The binder, an antibody Fv, covers a patch of strands and loops on a 4-fold beta flower domain-containing protein from Alphaproteobacteria. The patch is rich in acidic residues, with aromatic rings and arginines among them. All structures and binding effects here are computed predictions, not measurements.

Target: MDFFDKGGKATCYTPDGEHLYGWTGKPVGYFSDDRVYAFNGKLLGWFSDGWLYDRKNKPALFSSDASGGPTKPVLSVLPVKSVRSVRPIKSVRQVAHVRPVKSLSWSQYSSALYFQQ

Starting design: VH: DVQLQESGPSLVKPSQTLSLTCSVTGDSISNKFWSWIRKFPGNRLEYMGYVWGSTFTYYNPSLKSRISITRDTSKNQYYLDLNSVTTEDTATYYCANLRKGYWGQGTLVTVSA VL: DIVLTQSPATLSVTPGNSVSLSCRASQSISDFLHWYQQKSHESPRLLIKYANTLQSGIPSRFSGSGSGTDFTLSINSVETEDFGMYFCQQSESMPFTFGGGTKLEIK

Here is the predicted structure of the unmutated complex.
């Protein structure tokens, strides 16, 4: 599953439905149930209905079939995926805060910076 | 303790719809990755598809015109519908969460006139 | 679709001896290879994720190795409870695919 930013640029993807990679092949995060984590254990936000929401529950990245968020842009052509790097060890996960009220406004992290929150 | 259990008819006639239920206990099906897999006579396994969260589905292209995977969170169940079955759809059907390695016990469905 | 070829189809072993089971992919799948055990009349049991990550509750006599196209499941000092079918599964791309299996049986 491929994820795109608010400009329609391919930003990250999941081959297995568990791990997230950038197009450079860098492992950038993973899912635990509906939550998205960086490998250092920081909560990045939530996945629902094809959207990656940020820590403030603002929609940041979307799949082509995503629903329930802001109007999706026209998608750019997918670049070729680079060979993936070895995943780091998953650190102890941060205790997730209560999911805030859902926003329809795009996240300020609608880019690869989603993984640097 | 998470358990998955398949239920539905063991015999279906050709051209009918095969409908199966996966009942999940010990975990909520909401916002999680749930699959259907089948095992043919002779031990060949085929990945059929998934539902993830409320509305995300993937269907194996070999089945996409015939397959539907849905869910009901109030019952904590997800479903397989396979239309226009033939005898070649005779298999043991499994529900699974492949991220966690949870599988149901399997249910044999025979397609026969 | 990515084809996974398991060999041998049947492996006979005396308990206490060690064995290796092979899984080969038709193209590179990095480390997206998982190993399952299935005994008669039971559901599949996940042993190894991502080529070499032993799952919780699985005995340490099981191990996995490999990357790319060639993968190995090793069982050191086979016990009687280990007999049954072993499948590999790839998660590199959809549809996920499974190997044809290796039957581990008592010699």
């Amino acid at each position: 599953m491929d994820f795109f930013d608010k400009g329609g640029k391919a930003t990250c993807y999941t081959p297995d439905g568990e791990h997230l990679y950038g197009w450079t092949g860098k492992p950038v995060g993973y899912f635990s149930d509906d939550r998205v984590y960086a490998f250092n254990g920081k909560l990045l936000g939530w996945f629902s209905d094809g959207w990656l929401y940020d820590r403030k529950n603002k929609p940041a990245l979307f799949s082509s079939d995503a629903s329930g968020g802001p109007t999706k842009p026209v998608l750019s052509v997918l670049p070729v995926k680079s060979v993936r790097s070895v995943r780091p060890i998953k650190s102890v996960r941060q205790v997730a805060h209560v999911r805030p009220v859902k926003s329809l406004s795009w996240s300020q992290y609608s880019s690869a910076l989603y993984f640097q929150q | 303790d998470v358990q998955l259990q398949e239920s539905g008819p063991s015999l279906v006639k050709p051209s009918q719809t095969l409908s199966l239920t996966c009942s999940v206990t010990g975990d909520s099906i909401s916002n999680k990755f749930w699959s259907w897999i089948r095992k043919f006579p002779g031990n060949r396994l085929e990945y059929m598809g998934y539902v993830w969260g409320s509305t995300f589905t993937y269907y194996n292209p070999s089945l996409k015109s015939r397959i539907s995977i849905t869910r009901d969170t109030s019952k904590n169940q997800y479903y397989l519908d396979l239309n226009s079955v033939t005898t070649e759809d005779t298999a043991t059907y499994y529900c699974a969460n492949l991220r966690k390695g949870y599988w149901g016990q399997g249910t044999l469905v025979t397609v026969s006139a | 679709d990515i084809v996974l070829t398991q060999s041998p189809a049947t492996l006979s072993v005396t308990p206490g001896n060690s064995v290796s089971l092979s899984c080969r992919a038709s193209q590179s799948i990095s480390d997206f290879l998982h190993w399952y055990q299935q005994k008669s009349h039971e559901s599949p049991r996940l042993l190894i994720k991502y080529a070499n990550t032993l799952q919780s509750g699985i005995p340490s006599r099981f191990s996995g190795s490999g990357s790319g196209t060639d993968f190995t499941l090793s069982i050191n000092s086979v016990e009687t409870e280990d007999f049954g079918m072993y499948f590999c599964q790839q998660s590199e791309s959809m549809p996920f695919t499974f190997g044809g299996g290796t039957k581990l049986e008592i010699k």

Residues are numbered sequentially along each chain, not by an antibody scheme. Binder residues are called heavy or light, and the starting design is the first running best.

## Round 1

Problem: Do light F32V and E92H together affect predicted binding?

Solution: Yes, they weaken it greatly. Light F32 lies against target P15, D16, Y21 and R84, while light E92 forms a salt bridge with R84. The variant cannot be placed reliably, and either change could be responsible.

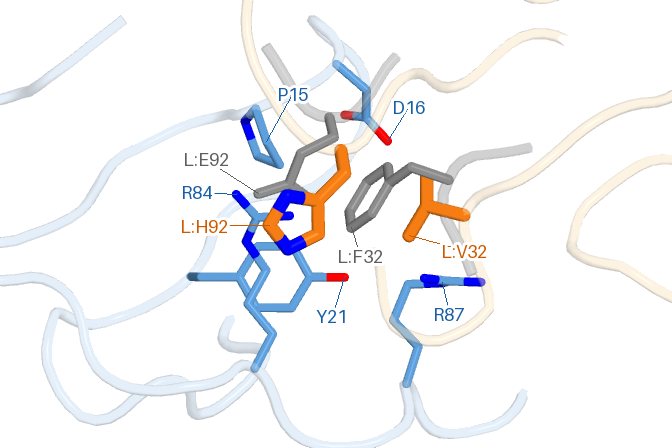
Light F32V and E92H near target P15, D16, Y21 and R84, with old side chains gray, new ones orange and target residues blue. The close-ups each come from a single predicted structure, whose polar contacts are dashed; the text goes by what most predictions agree on, which may be fewer bonds.

## Round 2

Problem: Is light F32D predicted to bind worse than the running best?

Solution: Yes, worse. The aspartate gains a salt bridge with target R87, but the ring's contacts vanish, and light Y50 loses its hydrogen bond to target D16. A charge pair apparently cannot replace that packing.

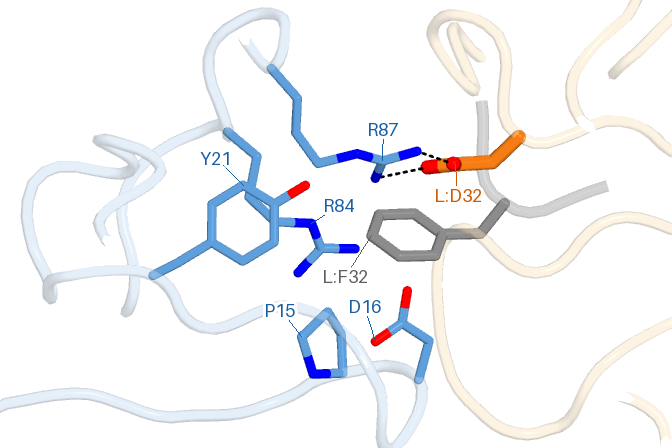
Light F32D with target P15, D16, Y21, R84 and R87.

## Round 3

Problem: Up, down or flat: predicted binding after light F32W?

Solution: Down. Tryptophan keeps phenylalanine's partners and adds target H19 and R87. However, light Y50 loses its hydrogen bond to target E18, and light S91 leaves target D16, so the larger ring may unsettle its neighbours.

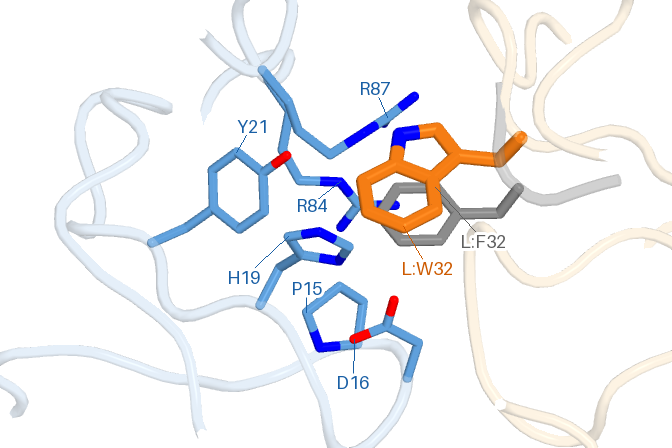
Light F32W with target P15, D16, H19, Y21 and R87.

## Round 4

Problem: Do heavy F56S and light Y50N alter modelled binding?

Solution: Yes, they weaken it. Serine only grazes the target where heavy F56 covered F47, D49, G50, S63 and D65. Light Y50 hydrogen-bonds to target D16, E18 and H19, whereas the shorter asparagine holds no lasting contact. Their separate costs are unknown.

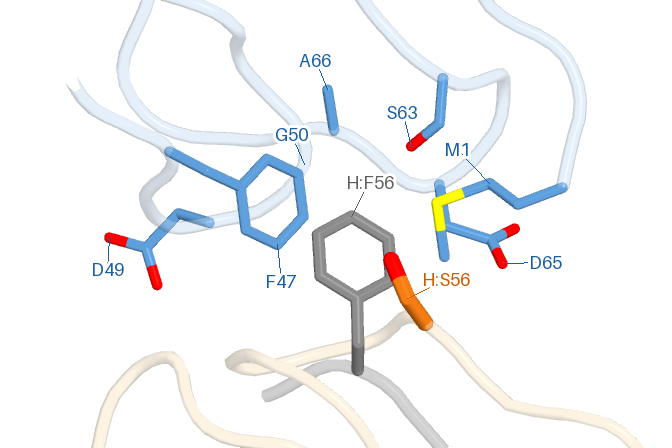
Heavy F56S with target F47, D49, G50, S63 and D65.

## Round 5

Problem: Is light Y50W expected to bind worse than the running best?

Solution: Yes, far worse, with no dependable placement. Tryptophan stays aromatic but is bulkier and lacks the hydroxyl, probably a poor match for the polar cluster of target D16, E18 and H19.

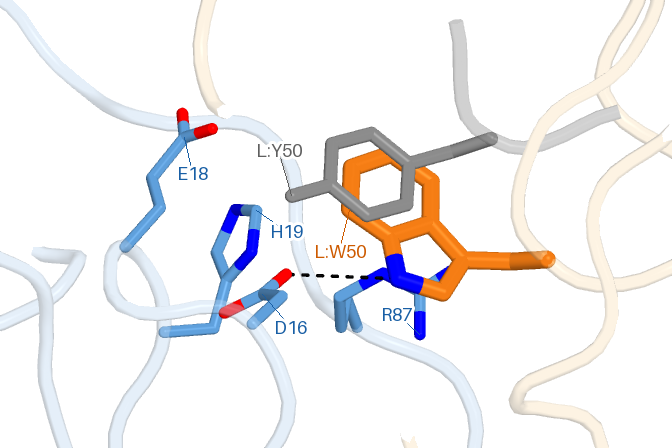
Light Y50W with target D16, E18, H19 and R87.

## Round 6

Problem: Up, down or flat: computed binding after heavy N31H and light S91H?

Solution: Far down. Heavy N31 rests against target D34, and light S91 against target D16. Histidine might crowd either site, but the complex is too uncertain to tell.

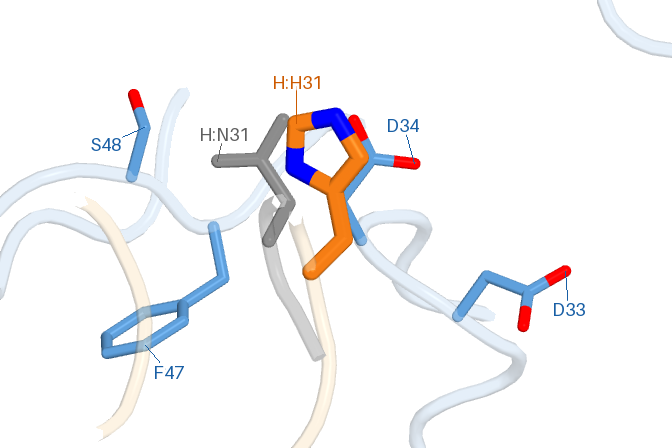
Heavy N31H with target D33, D34, F47 and S48.

## Round 7

Problem: Does light Y50I do anything to predicted binding?

Solution: Yes, it weakens it sharply, leaving the binding position uncertain. Isoleucine offers neither side-chain hydrogen bonds nor a flat ring against target H19 and R87, so hydrophobic bulk alone seems insufficient.

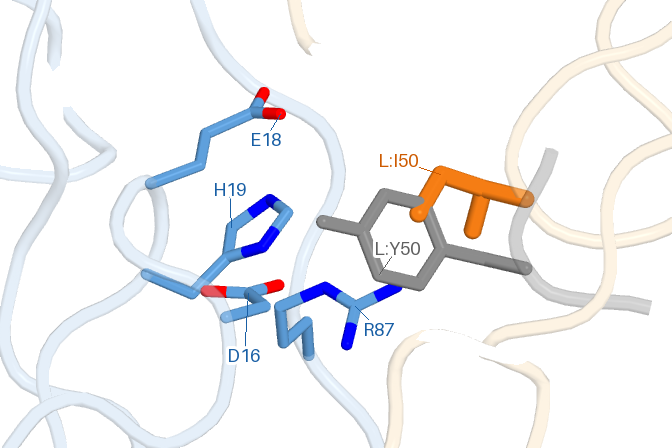
Light Y50I with target D16, E18, H19 and R87.

## Round 8

Problem: Do heavy R99L and light Y50K give worse predicted binding than the running best?

Solution: Yes, far worse, and no trustworthy complex emerges. Leucine cannot reproduce heavy R99's side-chain hydrogen bonding beside target G17 and E18. Lysine might suit the nearby acids, but it sacrifices the tyrosine ring. Either loss could matter.

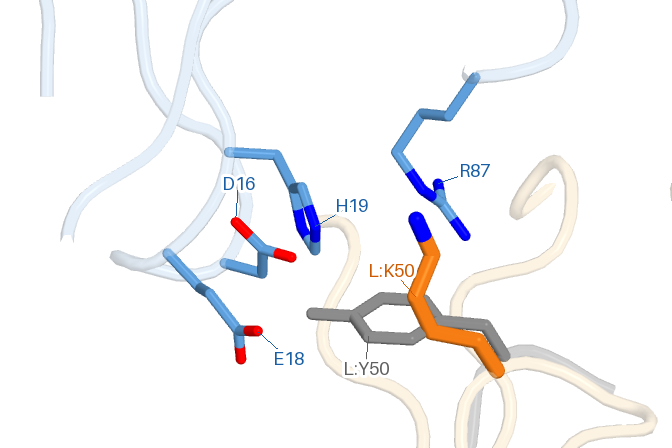
Light Y50K, overlaid on the earlier pose, with target D16, E18, H19 and R87.

## Round 9

Problem: Up, down or flat: modelled binding after light F32L?

Solution: Steeply down, without a reliable placement. Leucine is hydrophobic but branched, which suggests that the surface around target P15 and Y21 prefers phenylalanine's particular flat shape.

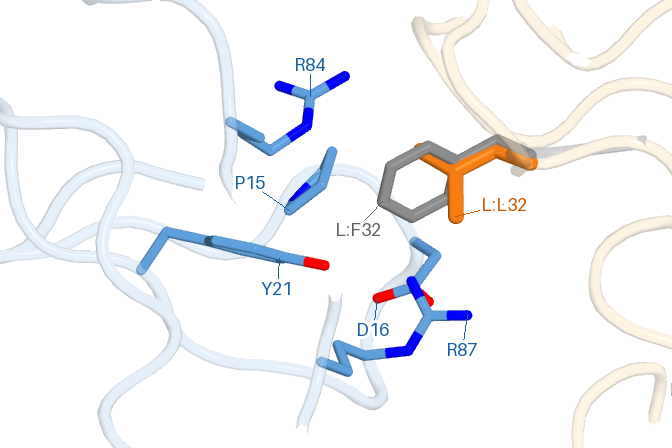
Light F32L, overlaid on the earlier pose, with target P15, D16, Y21 and R84.

## Round 10

Problem: Do heavy S54D and light F32V shift predicted binding?

Solution: Yes, they weaken it greatly. Heavy S54 hydrogen-bonds to target D49, which an aspartate could repel, and valine again removes the light F32 ring. The uncertain structure cannot separate these effects.

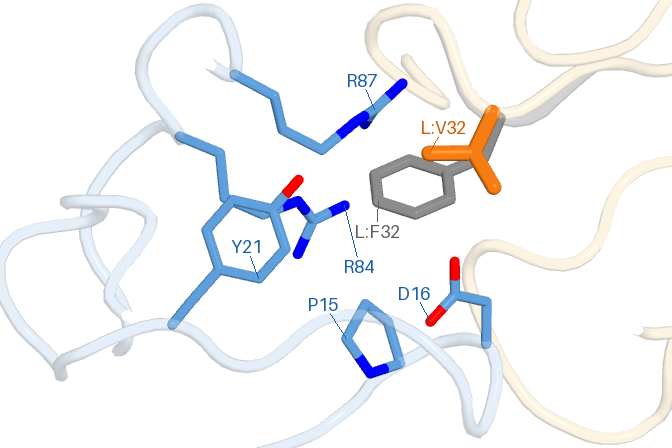
Light F32V, overlaid on the earlier pose, with target P15, D16, Y21 and R84.

## Round 11

Problem: Are heavy S54A and F56Y together computed to bind worse than the running best?

Solution: Yes, worse. Alanine loses the hydrogen bond to target D49 and merely brushes it. Tyrosine meets target M1 and D65 but gives up phenylalanine's other partners. Neither effect is isolated.

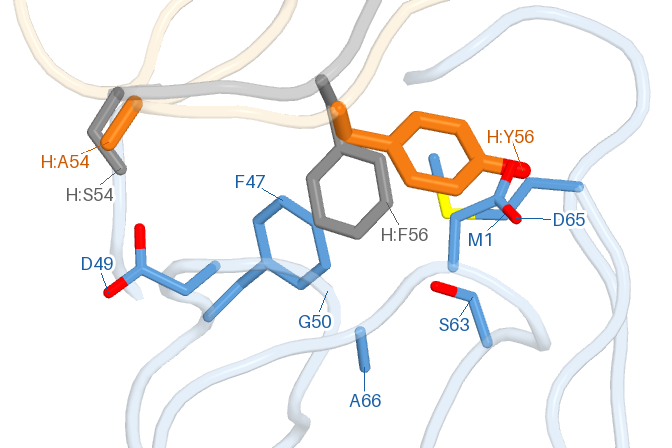
Heavy F56Y and S54A with target M1, F47, D49 and D65.

## Round 12

Problem: Up, down or flat: predicted binding after light D31E?

Solution: Far down. Light D31 forms a salt bridge with target R87. Glutamate keeps the charge but is one carbon longer, so reach may be critical, though the variant's placement is too doubtful to confirm this.

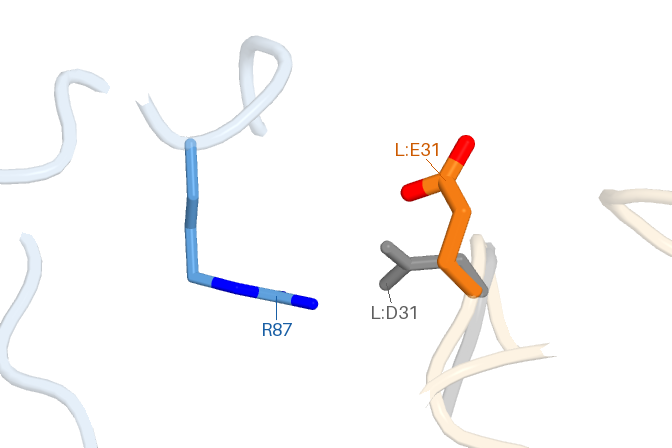
Light D31E, overlaid on the earlier pose, with target R87.

## Round 13

Problem: Does heavy F56V affect modelled binding?

Solution: Yes, it strengthens it, and this becomes the running best. Valine keeps target D49 and picks up M1, while leaving F47, G50, S63 and D65. A compact hydrophobic group may fit more comfortably, though the contacts alone do not explain the gain.

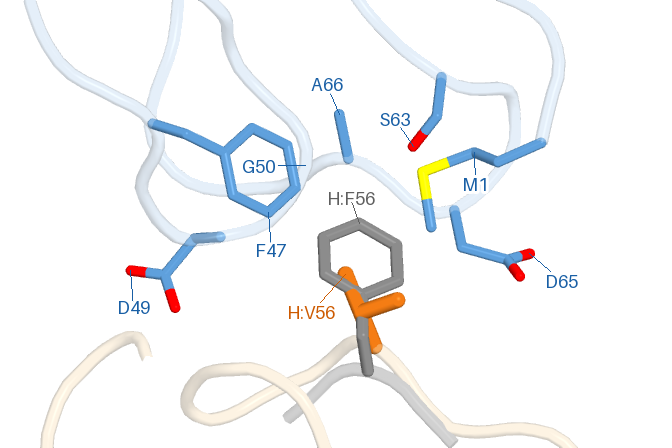
Heavy F56V with target M1, F47, D49, G50 and D65.

## Round 14

Problem: Are heavy S54F and light D31E expected to bind worse than the running best?

Solution: Yes, far worse. Phenylalanine touches target D49 without serine's hydrogen bond. Glutamate loses target R87, and light F32 slips off target P15, D16 and Y21. Light D31E was already costly alone, so heavy S54F's share is unclear.

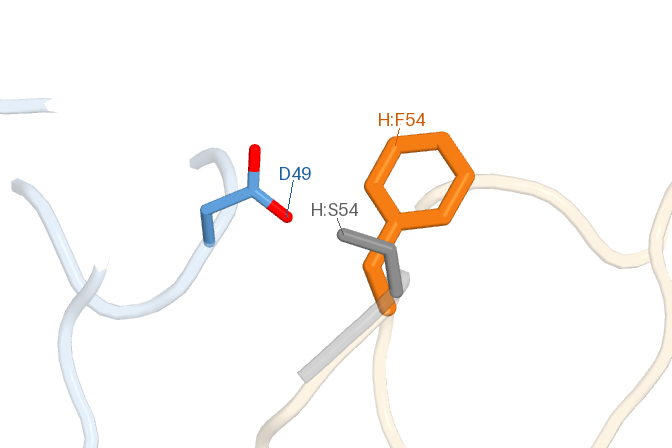
Heavy S54F with target D49.

## Round 15

Problem: Up, down or flat: computed binding after heavy N31D and light S30N?

Solution: Up, and both join heavy F56V in the running best. Light N30 hydrogen-bonds to the backbone of target R84, where serine had no stable contact. Heavy D31 touches target S48 but sits near the like charges of D34 and D49. The new bond may outweigh that repulsion, but neither change is tested alone.

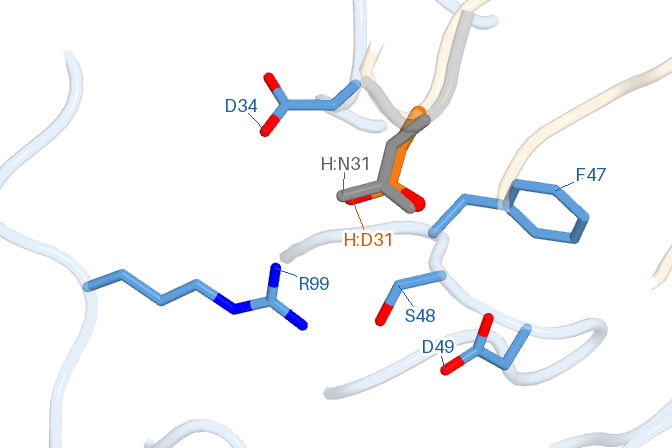
Heavy N31D with target D34, F47, S48 and D49.

## Round 16

Problem: Do heavy K32Y and F33N alter predicted binding?

Solution: Yes, they weaken it greatly. Tyrosine replaces heavy K32's salt bridge to target D33 with a hydrogen bond, and asparagine only skims target D16 and G17, where heavy F33 lay against G17. Losing a positive charge among so many acids plausibly contributes.

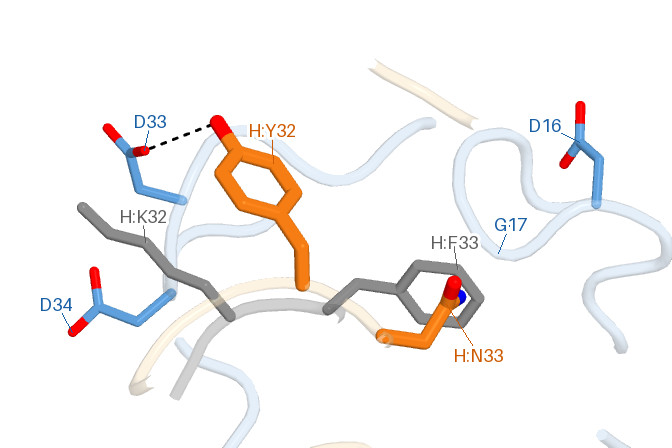
Heavy K32Y and F33N with target D16, G17, D33 and D34.

## Round 17

Problem: Are heavy F33L and light E92N predicted to bind worse than the running best?

Solution: No, better, and both are kept. Leucine makes only faint contact with target G17. Light N92 trades the salt bridge to target R84 for side-chain and backbone hydrogen bonds, and heavy T55 gains one to target D65's backbone. These bonds may explain the gain, which belongs to the pair.

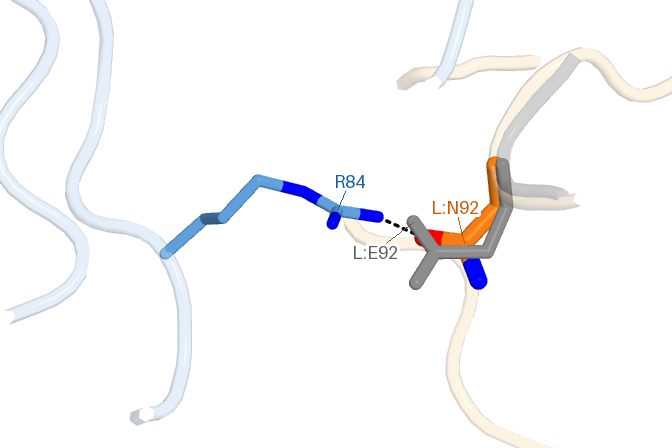
Light E92N with target R84.

## What this target wants

The overall best design carries heavy N31D, F33L and F56V with light S30N and E92N. Its modelled interface is confident, and its predicted binding is far better than the start's.

Final design: VH: DVQLQESGPSLVKPSQTLSLTCSVTGDSISDKLWSWIRKFPGNRLEYMGYVWGSTVTYYNPSLKSRISITRDTSKNQYYLDLNSVTTEDTATYYCANLRKGYWGQGTLVTVSA VL: DIVLTQSPATLSVTPGNSVSLSCRASQSINDFLHWYQQKSHESPRLLIKYANTLQSGIPSRFSGSGSGTDFTLSINSVETEDFGMYFCQQSNSMPFTFGGGTKLEIK

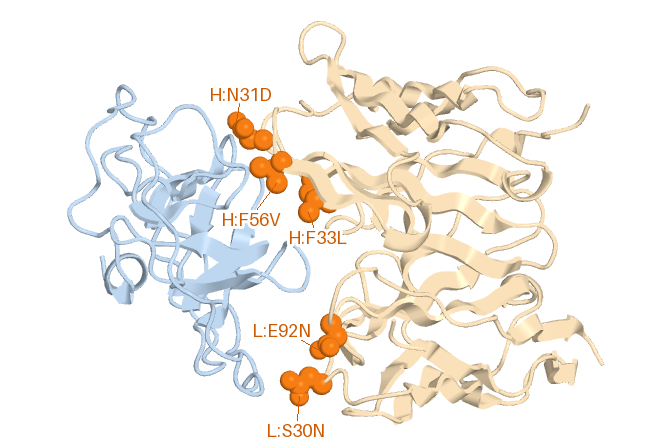
The whole final complex, target pale blue and binder pale orange, with changed side chains as orange spheres.

On the light chain, the predictions favor phenylalanine at 32 against target P15 and Y21, tyrosine at 50 bonding to target D16, E18 and H19, and aspartate at 31 paired with target R87. Asparagines at 30 and 92 suit target R84, though each arrives with another change.

On the heavy chain, they favor compact valine at 56 beside target M1. They also lean toward keeping serine at 54 for target D49 and positive K32 and R99 near target D33 and E18, on evidence from paired changes only. Heavy W52, never varied, covers target M1, G17, F31 and F47.

The predictions argue against resizing or removing the rings at light 32 and 50, lengthening light D31, and assuming that more contacts mean a better design.